Q: A histidine on a loop, flanked by helices and strands, marks this site on a coil containing protein from Ferroplasma sp. Type II. The target, possibly a single domain, is: MSVDKLEDLRKQVKEQSHELKNIDFALHGTVWKHYMKCGNVKCKCHASPPKLHGPYYDWSRKVKGKTVNIRLCEEQAKIVEEWIQNMKRLENVLSEIESISIRAAELIRK

The starting 80-residue minibinder is: YDELVQKLVAVARSYFEALPDDDDDDDPPPPPGGDDDDDDDDDDPAALARKTARMLRLMYLLLRVDGGDDAAEEFLRRIA

How do they meet?

A: The binder's first helix runs past the target's Leu20 and His28, and its second lies along Leu94, Ile97 and Glu98. All structures and binding outcomes here are model predictions, not measurements. Each round alters the parent, the best design so far.

Q: What does L4W/R54Y/L58F do?

A: Predicted binding is greatly reduced, with no reliable pose. In the parent, Leu4 rests on the target's Leu20, Arg54 bonds to Ser95 and Glu98, and Leu58 sits against Leu94 and Glu98. Aromatic rings may crowd these spots.

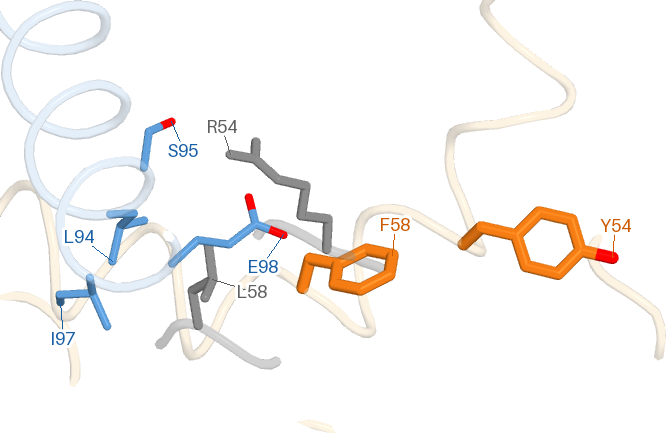
L58F and R54Y overlaid on the parent's pose, with old side chains gray, new ones orange, and target Leu94, Ser95, Ile97 and Glu98 blue. These views use one predicted model apiece and draw its polar contacts as dashes; the discussion ignores those that don't recur across predictions.

Q: And V11E/L58T?

A: It ranks far lower, and the model cannot place it confidently. Val11 normally meets the target's Met87 and Leu90, an oily surface that probably disfavors charge. Threonine also offers less to cover the target's Leu94.

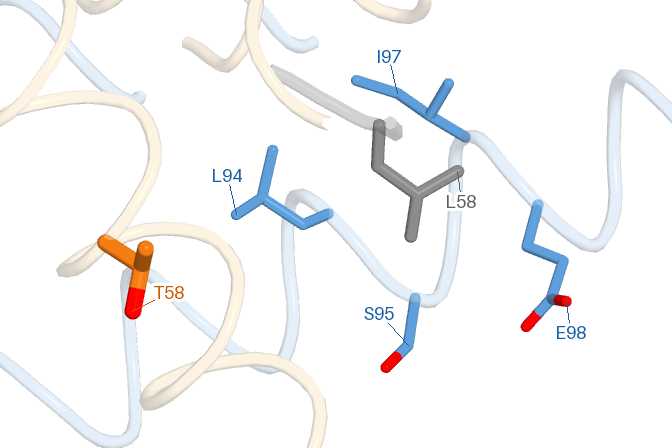
L58T on the parent's pose, near target Leu94 and Glu98.

Q: What about A18M/D26N/D41I?

A: Predicted binding is improved, making this the parent. Met18, in the first helix, keeps alanine's contacts with the target's Lys62 and Gly65 and also reaches His28. Elsewhere, the binder's Met55 gains contact with Glu91. The added reach plausibly helps, though the loop substitutions, which make no lasting target contact, may contribute.

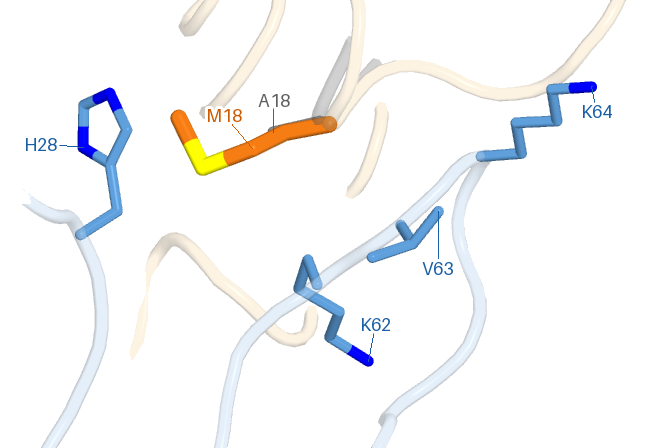
A18M beside target His28, Lys62, Val63 and Lys64.

Q: How does M18Q/L62A fare?

A: It ranks higher and becomes the parent. Gln18 retains methionine's contacts, and its amide adds a hydrogen bond to the target's His28. In the second helix, Ala62 gives up leucine's packing against Ser17, Leu20 and Ile97 but makes a backbone hydrogen bond to Ser17. The binder's Asp66 trades its Ser17 hydrogen bond for a salt bridge with Lys21. Either substitution could explain the gain.

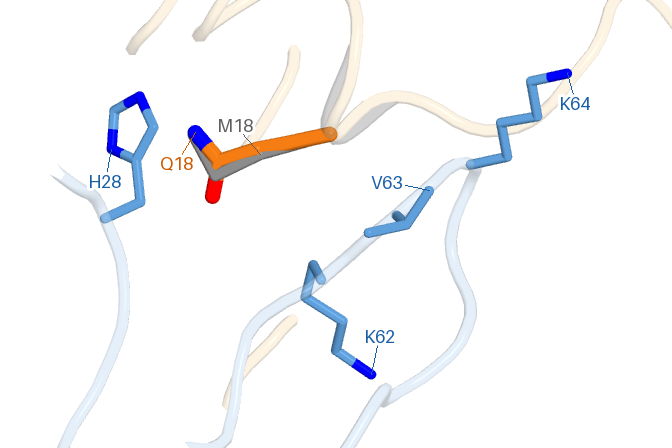
M18Q with target His28 and Lys62.

Q: What happens with L8F/Q18E?

A: The model finds it much less likely to bind and settles on no pose. Glutamate resembles glutamine in shape but swaps a hydrogen-bond donor for charge, which may not suit the target's His28. Leu8 only grazes the target's Leu20, yet phenylalanine could be too large there.

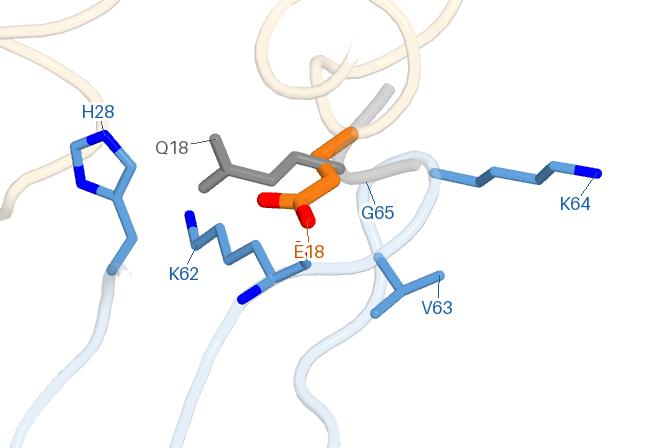
Q18E near target His28, Lys62 and Gly65.

Q: And L58F/A62L?

A: This is predicted to weaken binding sharply, leaving no dependable pose. Leucine at 62 was accommodated in earlier parents, so suspicion falls more on Phe58 against the target's Leu94 and Glu98.

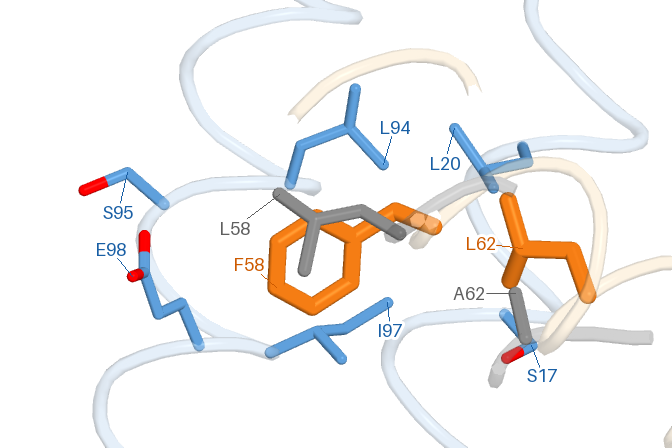
L58F and A62L with target Ser17, Leu20, Leu94 and Glu98.

Q: What does L58S/L61Y/V65W give?

A: A far lower rank and an uncertain placement. Serine removes most of Leu58's hydrophobic surface. Large rings replace Leu61, against the target's Ile97, and Val65, against Val13 and Lys14. The second helix may no longer lie flat.

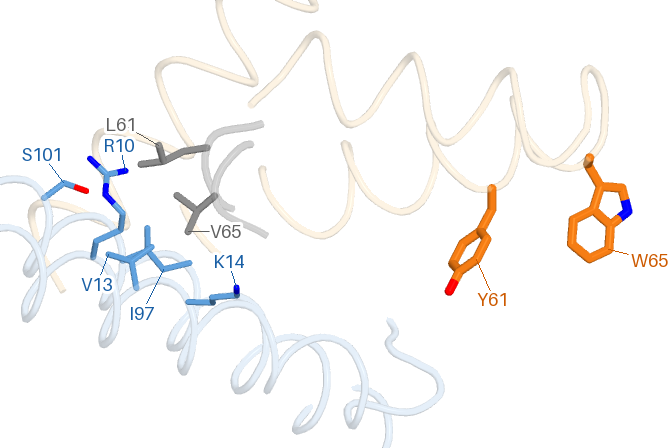
V65W and L61Y on the parent's pose, near target Val13, Lys14 and Ile97.

Q: How about V11F/E17D?

A: Predicted binding is heavily reduced, and the binder shifts. Phe11 loses valine's contacts with the target's Met87 and Leu90, while Asp17 loses the backbone hydrogen bond to Lys64. Aspartate has the same backbone, so that loss may reflect its poorer helix-forming tendency or displacement by the ring.

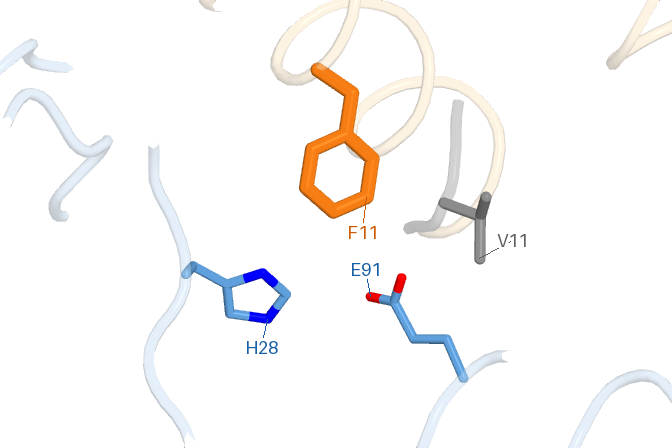
V11F near target His28 and Glu91, with the parent laid onto the new pose.

Q: And K7Y/S14M/L58Y?

A: It is far less likely to bind, by the model, which offers no convincing complex. The parent's Lys7 hydrogen-bonds to the target backbone at Leu20, Lys21 and Ile23, something tyrosine is unlikely to reproduce. Met14 lacks serine's hydroxyl for the target's His28, and Leu58 is again replaced.

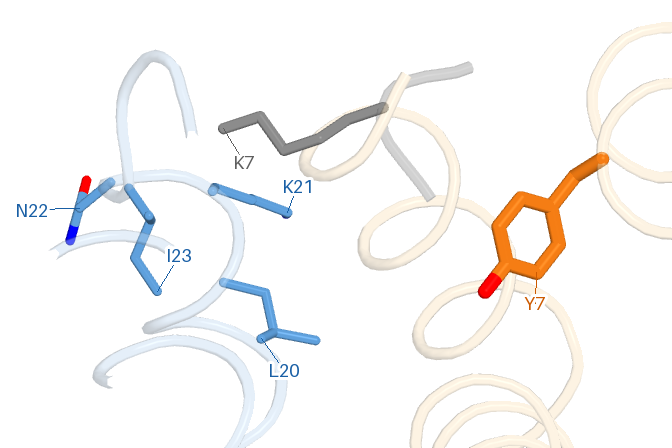
K7Y on the parent's pose, beside target Leu20, Lys21 and Ile23.

Q: What comes of D21E/D40W/D66W?

A: Predicted binding is essentially unchanged, so the parent stays. The longer Glu21, in the binder's loop, forms a salt bridge with the target's Lys64. Trp66 still touches Ser17 but loses the bridge to Lys21, and position 40 makes no steady contact either way. Gain and loss may cancel.

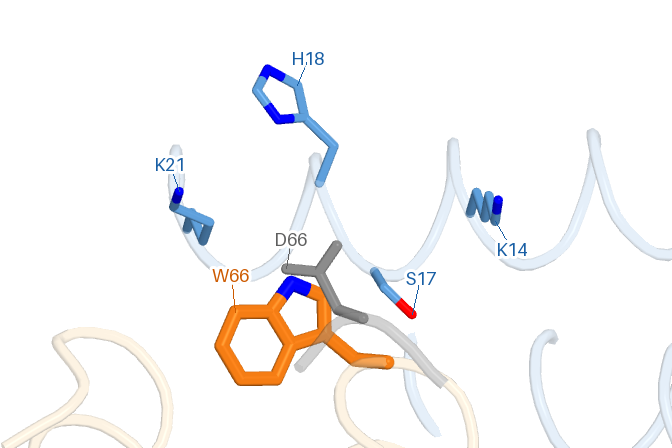
D66W beside target Ser17 and Lys21.

Q: What about L4D/Y15F/D40E?

A: It ranks much lower, without a trustworthy pose. Asp4 puts charge where leucine lay against the target's Leu20 and Lys21. Phe15 keeps the ring that met His28 but lacks the hydroxyl for Glu91. Both seem likelier causes than the loop substitution.

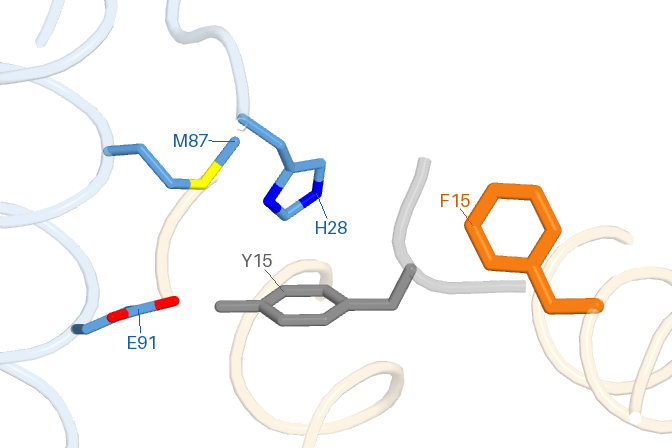
Y15F on the parent's pose, near target His28, Met87 and Glu91.

Q: And K7D/M59S/V65Y?

A: Predicted binding is severely reduced, and no pose is secure. Aspartate cannot donate lysine's hydrogen bonds to the target's backbone oxygens. Ser59 shortens a side chain that covered Leu94, and Tyr65 adds bulk by Val13 and Lys14.

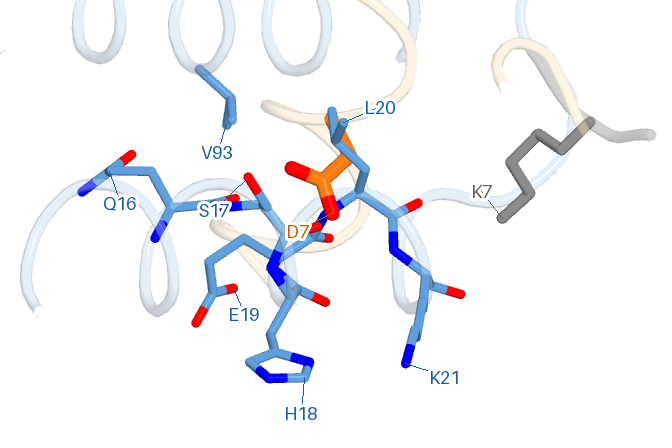
K7D on the parent's pose, near target Leu20 and Lys21.

Q: How does L8M/Q18H do?

A: It is predicted to weaken binding greatly. The binder moves, and neither new residue holds a target contact, so Gln18's links to His28, Lys62 and Gly65 vanish. A rigid ring may fit less well than a flexible amide, though Met8 could share responsibility.

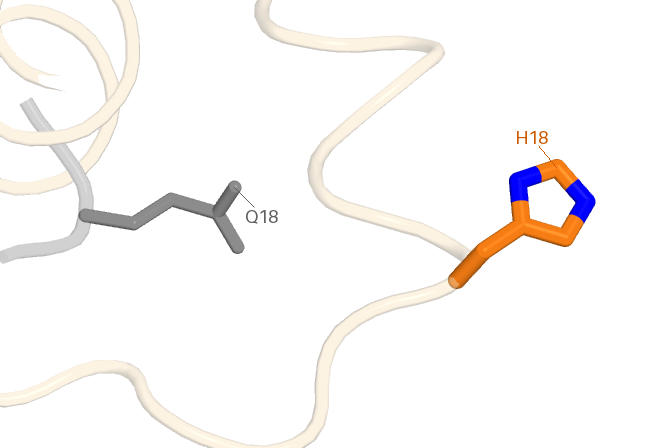
Q18H, with the parent laid onto the new pose and no target residue close enough to draw.

Q: What about A53R/R54F/D66L?

A: Predicted binding is improved, and this becomes the parent. Phe54 abandons arginine's bonds to the target's Ser95 and Glu98, and Arg53 makes no stable contact. Leu66 stays against Ser17 without the Lys21 bridge. The binder's Leu48, Leu61 and Ala62 gain packing on Lys62, Glu98 and Ile97, respectively, while the first helix loses some. Leucine favors helices more than aspartate, which may help, but the contacts don't clearly explain the gain.

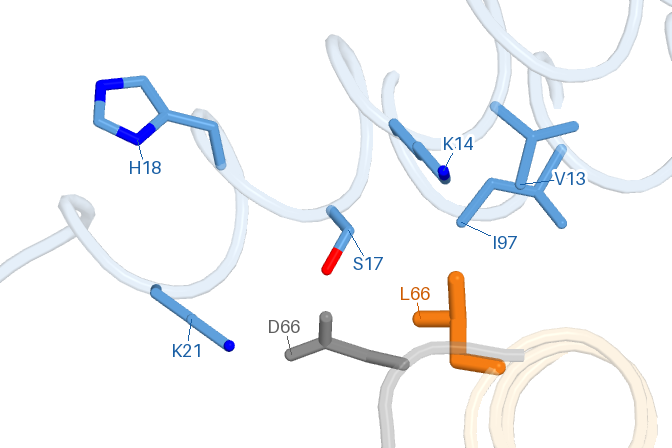
D66L among target Lys14, Ser17, Lys21 and Ile97.

Q: And K7L/Y15L/E17D?

A: The model rates it much less likely to bind and finds no firm placement. Leucine side chains can supply neither Lys7's hydrogen bonds to the target backbone nor Tyr15's to Glu91. Asp17 may also destabilize the helix near the target's Lys64.

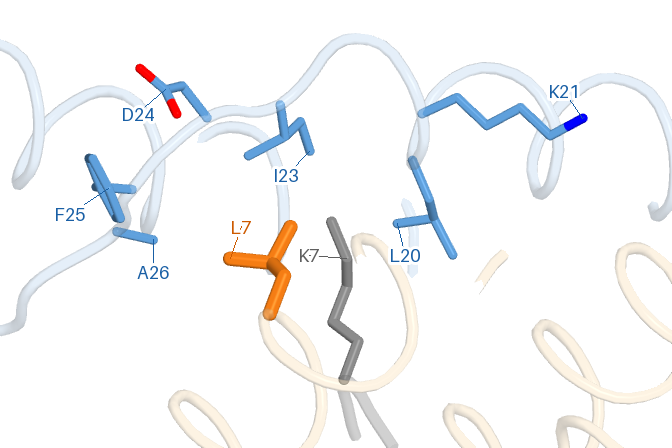
K7L beside target Leu20, Lys21 and Ile23.

Q: What does Y15H/Q18F do?

A: It ranks far lower, with its pose unresolved. Both parent residues touch the target's His28. Phe18 cannot hydrogen-bond to it as glutamine does, and the shorter His15 may not reach Glu91.

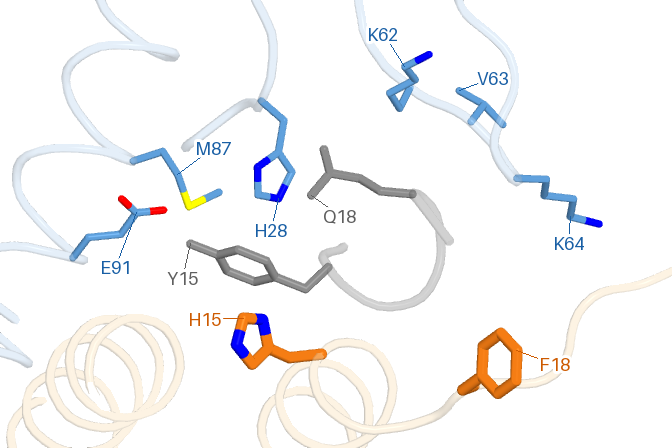
Q18F and Y15H on the parent's pose, around target His28, Lys62 and Glu91.

Q: Which design is best overall?

A: The one from the A53R/R54F/D66L round, which also carries A18Q/D26N/D41I/L62A relative to the start. It ranks far above the starting design, with a confidently predicted interface: YDELVQKLVAVARSYFEQLPDDDDDNDPPPPPGGDDDDDDIDDDPAALARKTRFMLRLMYLALRVLGGDDAAEEFLRRIA

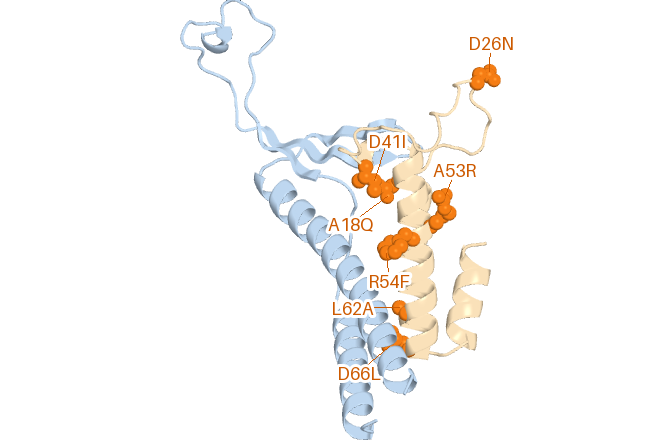
The final complex, with the target pale blue, the binder pale orange and side chains differing from the start as orange spheres.

Q: What does this target want from a binder?

A: Substitutions always came in groups, so individual preferences are inferences. Around the target's His28, the predictions favor neutral hydrogen-bonding side chains: Ser14, Gln18 and Tyr15, whose hydroxyl reaches Glu91. They also favor Lys7 against the target backbone from Leu20 to Ile23.

Modest aliphatic residues carry the packing: the binder's Leu4 and Leu8 on Leu20, Val11 on Leu90, Leu58 and Leu61 by Leu94 and Glu98, Ala62 and Val65 on Ile97, and Leu66 on Ser17. Salt bridges from binder positions 54 and 66 appear dispensable.

The predictions argue against acidic residues at binder positions 4, 7, 11 and 18, and aromatic rings at 11, 18 and 65. Leu58 is best kept, since every variant replacing it, whether with something larger or smaller, ranks far lower.